Side-chain changes in a nanobody designed against SarZ

The target is the HTH-type transcriptional regulator SarZ from Pseudomonadota.

Target sequence: MNQTDLRLMNILGAFCFSVSDRVSAATNEALGMNASYPSALVQIGLFSNQLSSLESALSMGQSAATRLVQRLEEMGYVYKKRSPTDSRASTLHLTDKGMEEMQSIVQERYKVLGQIISPLSSQEQTVFLGLVSKILEGTVKDRQTSDSVCRLCDLTSCPQECCPAEPFK

Starting nanobody, numbered sequentially along the chain: QVQLQESGGGLVQSGGSLRLSCAASRNGVTRLPMGWYRQAPGNQRELVASIAGNGGTDYVDSVKGRFTISRDIAENTVYLQMNSLNPEDTAVYYCKGLALEGYGLYSYWGKGTQVTVSS

Predicted complex (target, then binder):
């Protein structure tokens, strides 16, 4: 492995932290808020109304996911409803306040990601998309990982059948 | 701009069935959560059935077992199959969806379709 490869790996790592930190900063509502709150609101609002789906998407156990939902309920973002098909299960739903917050999270994330790629020309953005897609196709190999990395993604702009992070095309 | 168009409403006798359709004008809208709401005269608009992005469904108690929400992503359409209708189901039925405009995710409503159930 030569010095150019090691330089690339270090720059990649720094880039990943820069992107992750800027998105997290833009999508958090309050100081000290659990970093899982934005992902939980997006998951409940857009993807699934079941606790098990939230556990999978956030890579957390049932006890942690239950406590997270309880905190979101206390903050007025989420409510539970008994499942119509299983009287012991609950479905998760956003309040009006939770819906507004979820919509804000989606908007702020796109705004930050747009700013991050804005130094690239249109042609460079096309090349970048191709390279990142190739990396994702080579590294995302199972459903759980795919659900986790796509936990904030918009299905209208990135349909599952065309998604480079989708392992079962 | 996204438009949602409901159809399939009408007059039906008690015990009958109707199937409502909601067609979205832009591809991909039905991949996000969609819902059916209804509003009877003098009442607030209430959620009747919803379908999440992953296909999970939910219903208000008064319609469980009688109504079924479904979607056809290829046709960009959401349906509400309504069986065993009774006069209390009489209302204007609206569909609601989400769509991006620029970086913003917004809610959109259809214009509604009348369902009237005679005794």
């Amino acid at each position: 492995m030569n010095q150019t490869d090691l330089r690339l790996m270090n720059i990649l790592g720094a880039f990943c932290f820069s992107v992750s930190d800027r998105v997290s900063a833009a999508t958090n509502e309050a100081l000290g808020m659990n970093a899982s709150y934005p992902s939980a609101l997006v998951q409940i609002g857009l993807f699934s109304n079941q606790l098990s789906s939230l556990e999978s998407a956030l890579s957390m156990g049932q006890s942690a996911a239950t406590r997270l939902v309880q905190r979101l309920e206390e903050m007025g973002y989420v409510y539970k409803k008994r499942s119509p098909t299983d009287s012991r299960a609950s479905t998760l739903h956003l309040t009006d306040k939770g819906m507004e917050e979820m919509q804000s999270i989606v908007q702020e994330r796109y705004k930050v990601l747009g700013q991050i790629i804005s130094p690239l020309s249109s042609q460079e953005q096309t090349v970048f998309l191709g390279l990142v897609s190739k990396i994702l196709e080579g590294t995302v190999k199972d459903r759980q990982t795919s659900d986790s990395v796509c936990r904030l993604c918009d299905l209208t702009s990135c349909p599952q059948e065309c998604c480079p992070a989708e392992p079962f095309k | 701009q996204v438009q949602l168009q409901e159809s399939g409403g009408g007059l039906v006798q008690s015990g009958g069935s109707l199937r409502l359709s909601c067609a979205a004008s832009r591809n991909g809208v039905t991949r996000l959560p969609m819902g059916w709401y209804r509003q009877a005269p003098g009442n607030q608009r209430e959620l009747v059935a919803s379908i999440a992005g992953n296909g999970g469904t939910d219903y208000v108690d008064s319609v469980k077992g009688r109504f079924t929400i479904s979607r056809d992503i290829a046709e960009n359409t959401v349906y509400l199959q309504m069986n065993s209708l009774n006069p209390e189901d009489t209302a204007v039925y609206y569909c609601k969806g989400l769509a991006l405009e620029g970086y913003g995710l917004y809610s959109y409503w259809g214009k509604g379709t009348q369902v009237t159930v005679s005794s």

All structures and effects on binding described here are computed predictions, and none has been tested by experiment.

The mutant Asp58→Asn + Gly104→Leu is predicted to be strongly deleterious. In the starting design, the nanobody's CDR2 residue Asp58 forms a salt bridge with target Lys81 and a hydrogen bond with His93, while Gly104 in CDR3 only grazes target Gln107. Asparagine keeps the shape of aspartate without its charge, and leucine adds bulk where there was no side chain. Either could be costly, but the mutant has no reliable modeled pose to show which.

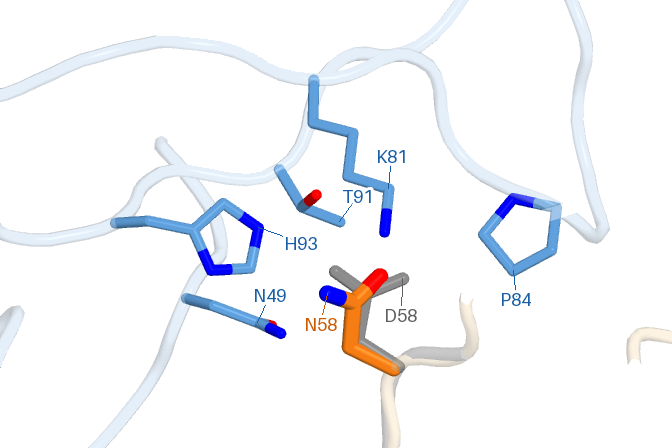
Asp58→Asn overlaid on the earlier pose near target Lys81 and His93, with the old side chain in gray, the new one in orange and target residues in blue. Throughout, dashed lines are the polar contacts of just the one model drawn; a bond that most other predictions lack is treated as absent in the text.

Leu100→Ile + Tyr103→Gly gives a large predicted loss. Both CDR3 residues lie against target Tyr110 in a helix, and Tyr103 also reaches Lys111. Glycine removes an entire aromatic ring, while isoleucine moves the branch point closer to the backbone. The binding arrangement becomes uncertain, plausibly because Tyr110 is left with less to rest against.

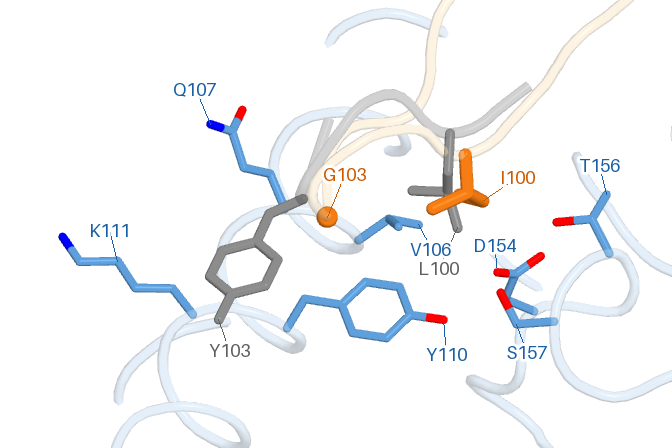
Leu100→Ile + Tyr103→Gly near target Val106, Tyr110 and Lys111.

For Val29→His + Asp58→Lys, the predicted effect is severely deleterious. Val29 in CDR1 has no consistent contact with SarZ. Lysine at 58 would put a positive charge beside target Lys81, turning attraction into repulsion. That is a likely cause, though the complex is too uncertain to confirm it.

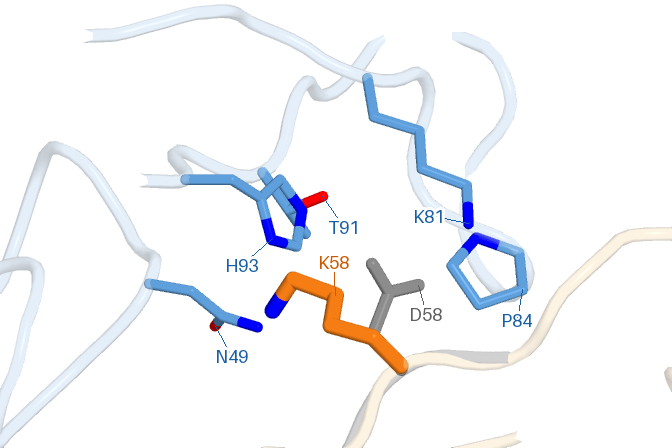
Asp58→Lys overlaid on the earlier pose near target Lys81, Thr91 and His93.

Gly104→Arg + Leu105→Val comes with a large predicted loss. The nanobody's Leu105 sits against Met102, Gln103 and Val106 on a target helix, and its backbone hydrogen-bonds to Gln103. The shorter valine may not span this patch, and arginine may crowd the CDR3 loop. No dependable pose emerges.

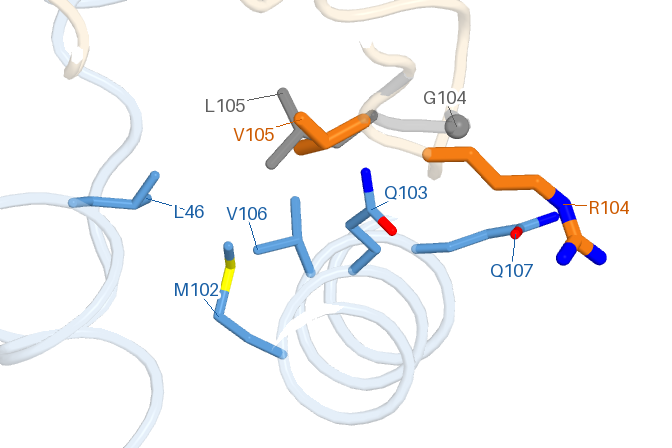
Gly104→Arg + Leu105→Val overlaid on the earlier pose near target Met102, Gln103, Val106 and Gln107.

Asn54→Asp + Leu105→Phe is predicted to be highly deleterious. Asn54 in CDR2 packs against and hydrogen-bonds with target Phe47 and Ser48. Aspartate lacks the side-chain amide that can donate a bond to the Phe47 backbone, and a rigid ring at 105 may fit the helix less well than leucine. With the nanobody's placement unresolved, both explanations remain inferences.

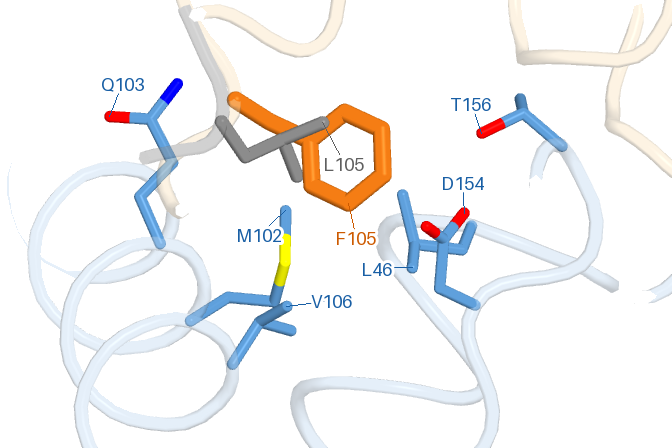
Leu105→Phe near target Leu46, Met102, Gln103 and Val106.

A large predicted loss follows Leu32→Asn + Asp58→His. Leu32 in CDR1 rests on Thr156 in a target loop, and asparagine would make this contact more polar. Histidine at 58 can form hydrogen bonds but offers target Lys81 no negative charge. The mutant cannot be positioned reliably.

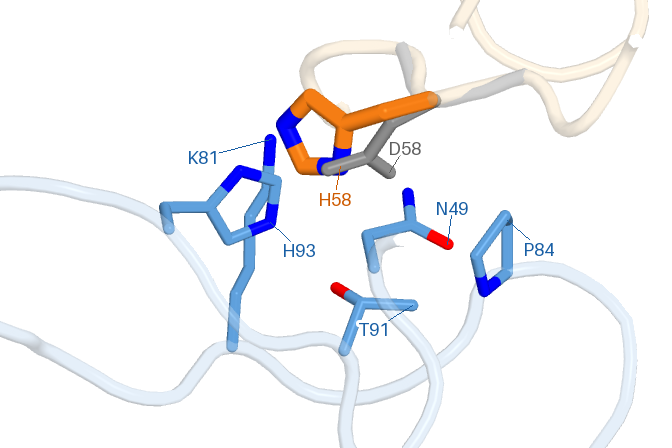
Asp58→His overlaid on the earlier pose near target Lys81 and His93.

Pro33→Ile + Asp58→Leu is predicted to be strongly deleterious. Pro33 in CDR1 touches target Leu46, and isoleucine would keep that position hydrophobic. Leucine at 58, however, can make neither the salt bridge to target Lys81 nor the hydrogen bond to His93. No clear binding mode results, so the effect of Ile33 itself cannot be judged.

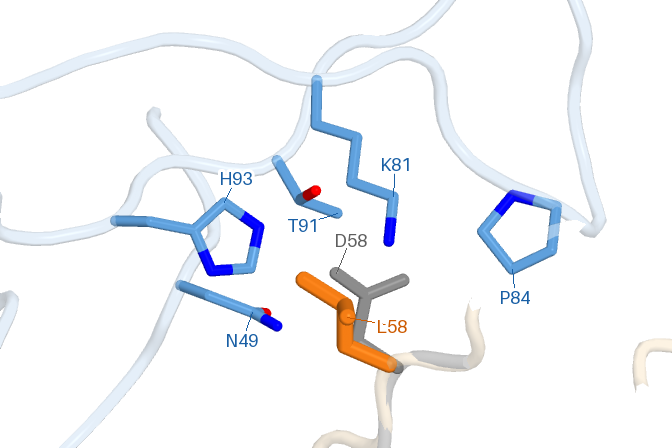
Asp58→Leu overlaid on the earlier pose near target Lys81, Thr91 and His93.

Gly28→Arg + Gly53→Ser produces a large predicted loss. Gly28 in CDR1 merely brushes target Thr156, whereas Gly53 in CDR2 forms a backbone-to-backbone hydrogen bond with target Leu46. Where main chains approach so closely, even serine may be too large or may disfavor the required backbone angles. The pose is too uncertain to check this, and the starting design remains the current lead.

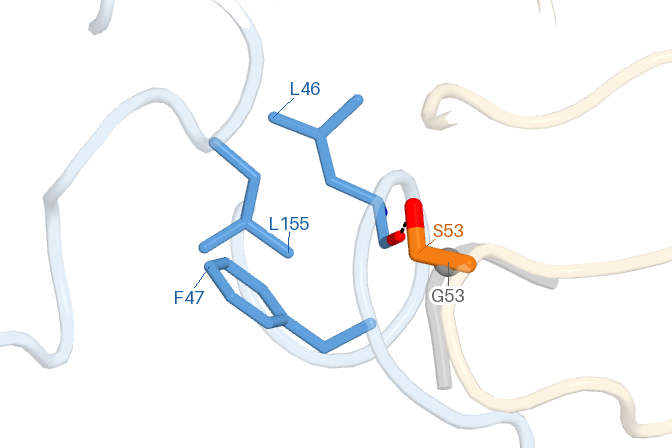
Gly53→Ser near target Leu46, Phe47 and Leu155.

Asn54→Arg + Leu100→Phe is predicted to be strongly beneficial. Arg54 retains the packing and backbone-to-backbone bond with target Phe47. It gives up asparagine's other hydrogen bonds but reaches target Asp147 to form a salt bridge, despite coming near the like-charged Arg143. Phe100 keeps leucine's contact with target Tyr110 and extends to Val106 and Asp154. Elsewhere, the nanobody's Ala52 now meets Ser48, and its Leu105 meets Leu46. The new charge pair and the broader ring could both contribute. Both mutations are carried forward in the current lead.

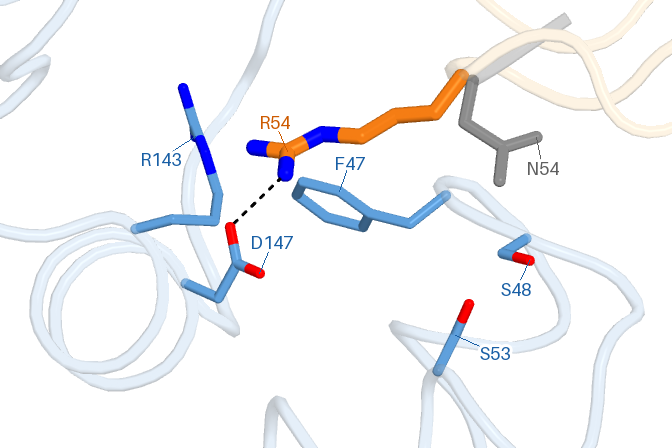
Asn54→Arg near target Phe47, Ser48, Arg143 and Asp147.

Pro33→Ile + Leu98→Phe brings a clear predicted gain. Unlike proline, isoleucine has a backbone NH, and Ile33 adds a main-chain hydrogen bond to target Leu46 while still packing against it. In CDR3, Leu98 scarcely reached Leu46, but Phe98 lies against both Leu46 and Met99. The nanobody's Leu32 and Ala52 also settle onto target Phe47, Ala52 leaves Ser48, Arg31 shifts from Pro159 to Gln160, and Arg54 moves clear of Arg143.

A closer fit around Leu46 and Phe47 probably explains the gain, though the two mutations share the credit. The earlier loss with Ile33 now seems more likely to reflect its partner, Asp58→Leu. This mutant becomes the current lead.

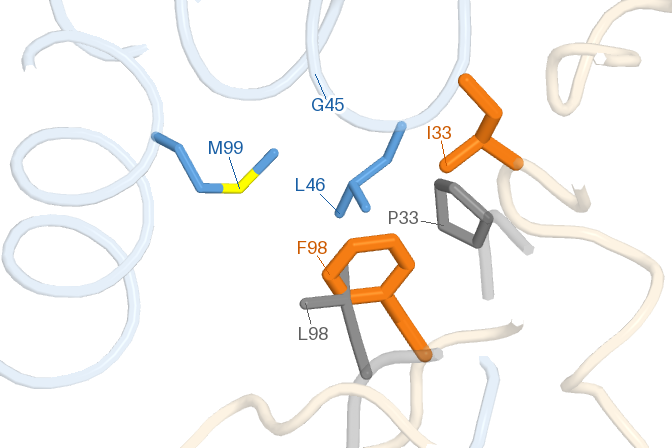
Pro33→Ile + Leu98→Phe near target Gly45, Leu46 and Met99.

Arg26→Ile + Gly56→Pro is predicted to be severely deleterious. The nanobody's Arg26 has only marginal contact with target Thr156, while the backbone of Gly56 in CDR2 hydrogen-bonds to target Asn49. Proline restricts the backbone and removes its NH, which could distort this loop. The modeled complex no longer has a well-defined arrangement.

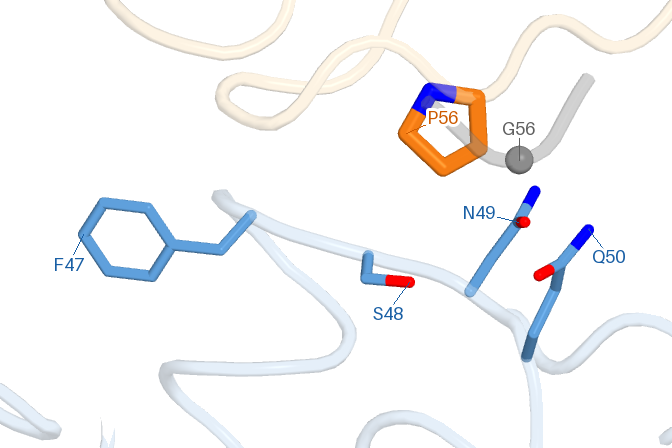
Gly56→Pro near target Phe47, Ser48, Asn49 and Gln50.

With Arg31→Ile + Tyr59→Glu, the prediction is a large loss. Arg31 in CDR1 lies along target Leu155 and hydrogen-bonds to Gln160, a bond that isoleucine's side chain cannot make. Tyr59 in CDR2 bonds to target Lys81 through its backbone, which glutamate could in principle still do. Without a trustworthy pose, the share of each mutation is unclear.

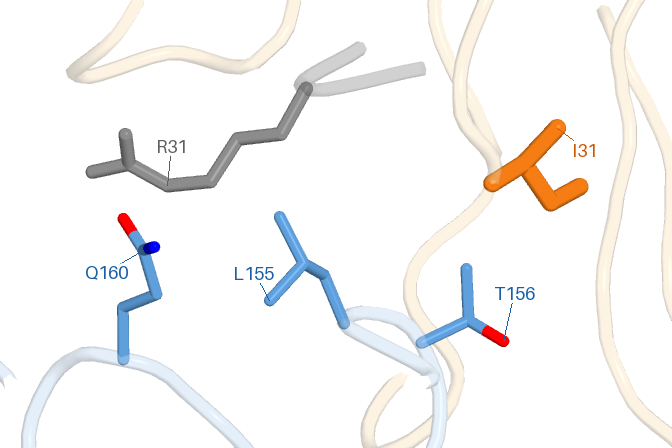
Arg31→Ile overlaid on the earlier pose near target Leu155, Thr156 and Gln160.

Arg26→Ile + Phe100→Trp is predicted to be highly deleterious. Ile26 makes no lasting target contact. Trp100 covers the same target residues as phenylalanine, Val106, Tyr110 and Asp154, but the backbone hydrogen bond that the current lead makes from this position to Thr156 disappears. Packing also lapses between the nanobody's Leu32, Arg54 and Asp58 and the target's Thr156, Asp147 and Thr91, respectively, although framework Lys64 gains target Pro84. The larger ring may shift the nanobody, but Ile26 appears in both this and an earlier predicted loss and may be partly responsible.

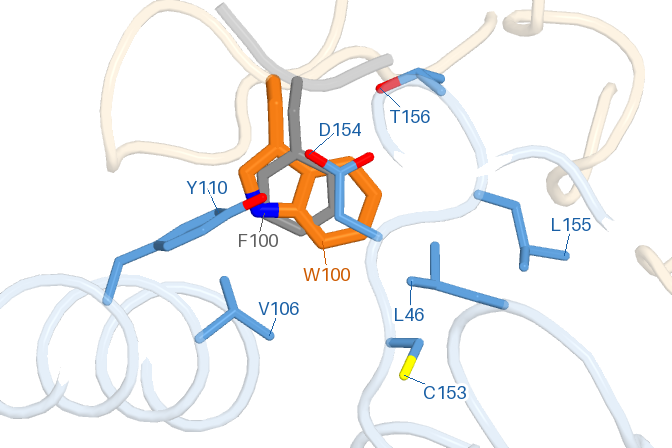
Phe100→Trp near target Val106, Tyr110, Asp154 and Thr156.

Asp58→Asn + Phe98→Met leads to a large predicted loss. Asn58 hydrogen-bonds to target Lys81 and His93, but the salt bridge and the current lead's bond to Thr91 are gone. Met98 keeps target Met99 and picks up Gln103 while losing Leu46. The nanobody's Ile33 also loses its backbone bond to Leu46, and Leu32 leaves Phe47. New contacts to target Pro159 and Asn49 evidently do not compensate for the missing charge and the looser hydrophobic fit.

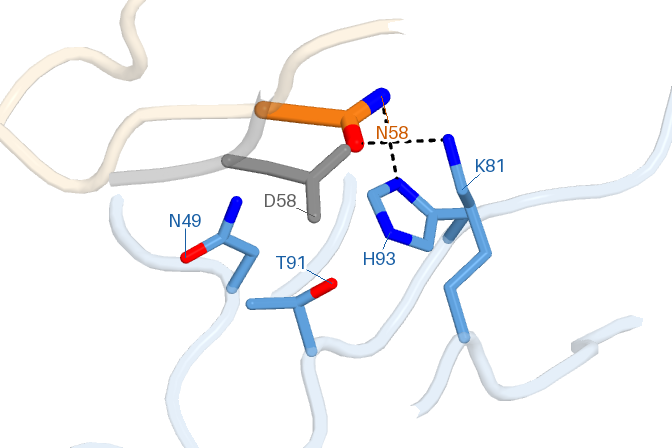
Asp58→Asn near target Asn49, Lys81, Thr91 and His93.

Ala52→Gln + Leu105→Gly is predicted to be strongly deleterious. Ala52 in CDR2 fits against target Phe47 and Asn49, where glutamine may find too little room. Glycine at 105 removes the side chain that covers target Leu46, Met102 and Val106. Crowding at one site and a cavity at the other could each explain why no convincing pose is found.

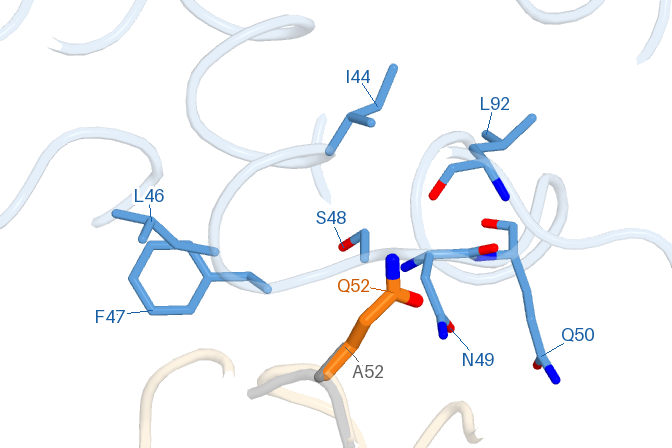
Ala52→Gln overlaid on the earlier pose near target Phe47, Ser48 and Asn49.

Ile33→Pro + Arg54→Asn restores two starting residues and gives a large predicted loss. Pro33 still touches target Leu46 but cannot donate the backbone hydrogen bond. Asn54 keeps its interactions with target Phe47 and Ser48, yet lacks the salt bridge to Asp147 and the hydrogen bond to Gln43 that arginine makes in the current lead. CDR1 also loses packing on target Phe47, Leu155 and Gln160. Phe98 and Phe100 are still present, so the two rings alone do not sustain the lead's predicted binding.

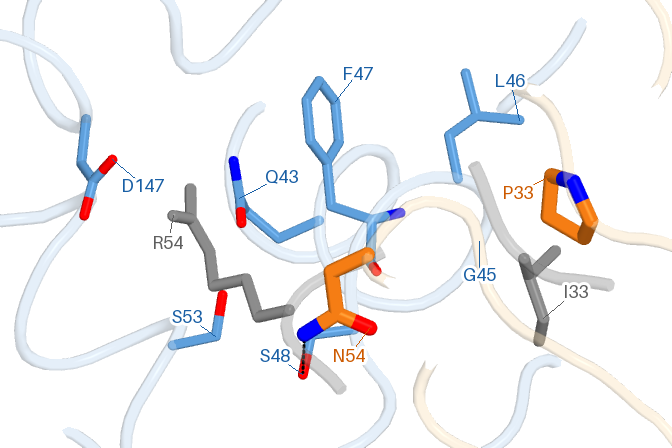
Ile33→Pro + Arg54→Asn near target Gln43, Leu46, Phe47 and Asp147.

The predicted effect of Arg54→Asp + Phe100→Leu is severely deleterious. Asp54 keeps the backbone bond to target Phe47 and finds Ser53, but it is too short and wrongly charged to pair with Asp147. Leu100 retains target Tyr110 and Asp154 while losing Val106 and the backbone bond to Thr156, and neighboring Ala99 leaves Thr156 too. This fits the inference that a long cation at 54 and a ring at 100 help, without separating their contributions.

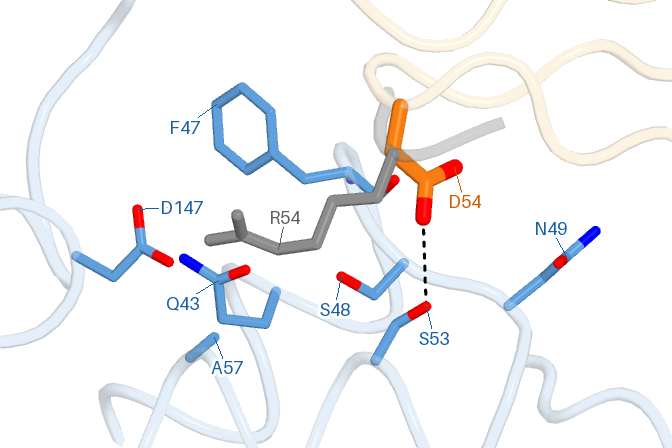
Arg54→Asp near target Gln43, Phe47, Ser53 and Asp147.

Ile33→Pro + Ala52→Ser results in a large predicted loss. Proline again removes the backbone bond to target Leu46. Ser52 only skims target Phe47, Ser48 and Asn49, where alanine sat snugly against Phe47 and Asn49, perhaps because a hydroxyl suits this spot less well. The nanobody's Leu32 and Arg54 also lose packing on Phe47 and Asp147, respectively. Since Pro33 is present, serine's own cost is uncertain.

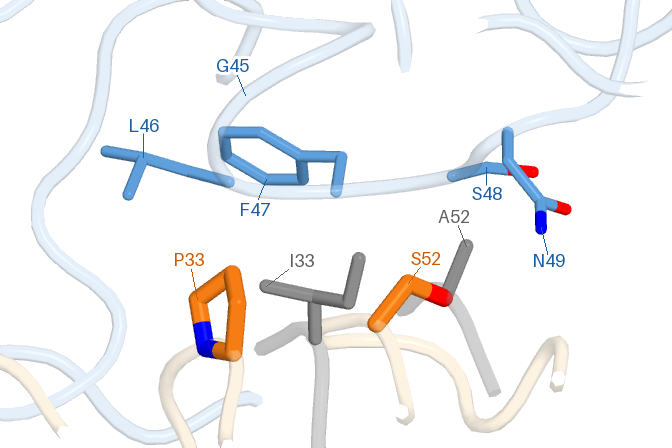
Ile33→Pro + Ala52→Ser near target Leu46, Phe47, Ser48 and Asn49.

The best design overall carries Pro33→Ile + Asn54→Arg + Leu98→Phe + Leu100→Phe. It has a confidently modeled interface and a large predicted gain over the starting nanobody.

Final sequence: QVQLQESGGGLVQSGGSLRLSCAASRNGVTRLIMGWYRQAPGNQRELVASIAGRGGTDYVDSVKGRFTISRDIAENTVYLQMNSLNPEDTAVYYCKGFAFEGYGLYSYWGKGTQVTVSS

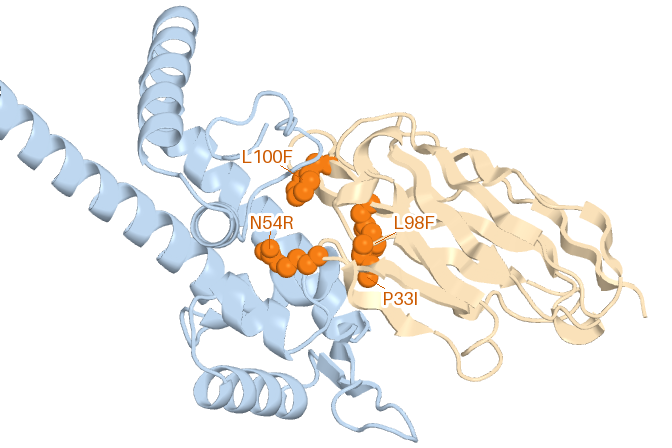
The final complex, with SarZ in pale blue, the nanobody in pale orange and the side chains that differ from the start as orange spheres.

The predictions favor a binder that grips SarZ's Leu46 and Phe47 with both hydrophobic side chains and main-chain hydrogen bonds. In this nanobody, that means leucine at 32 and 105, isoleucine with its free backbone NH at 33, and phenylalanine at 98. The closely approaching CDR2 appears to need small residues, namely Ala52, Gly53 and Gly56. On the target helix bearing Val106 and Tyr110, the models favor the aromatic rings of Phe100 and Tyr103.

Around this center, the predictions favor complementary charges: a long, positive Arg54 for target Asp147 and a negative Asp58 for target Lys81. The nanobody's Arg31 adds a hydrogen bond to target Gln160.

Mutations were always made in pairs, so advice on any single position is an inference. With that limit, the predictions argue against removing or reversing those charges, placing proline at 33 or 56, enlarging the small CDR2 residues, trimming the hydrophobic side chains of CDR3, or going beyond phenylalanine to tryptophan at 100.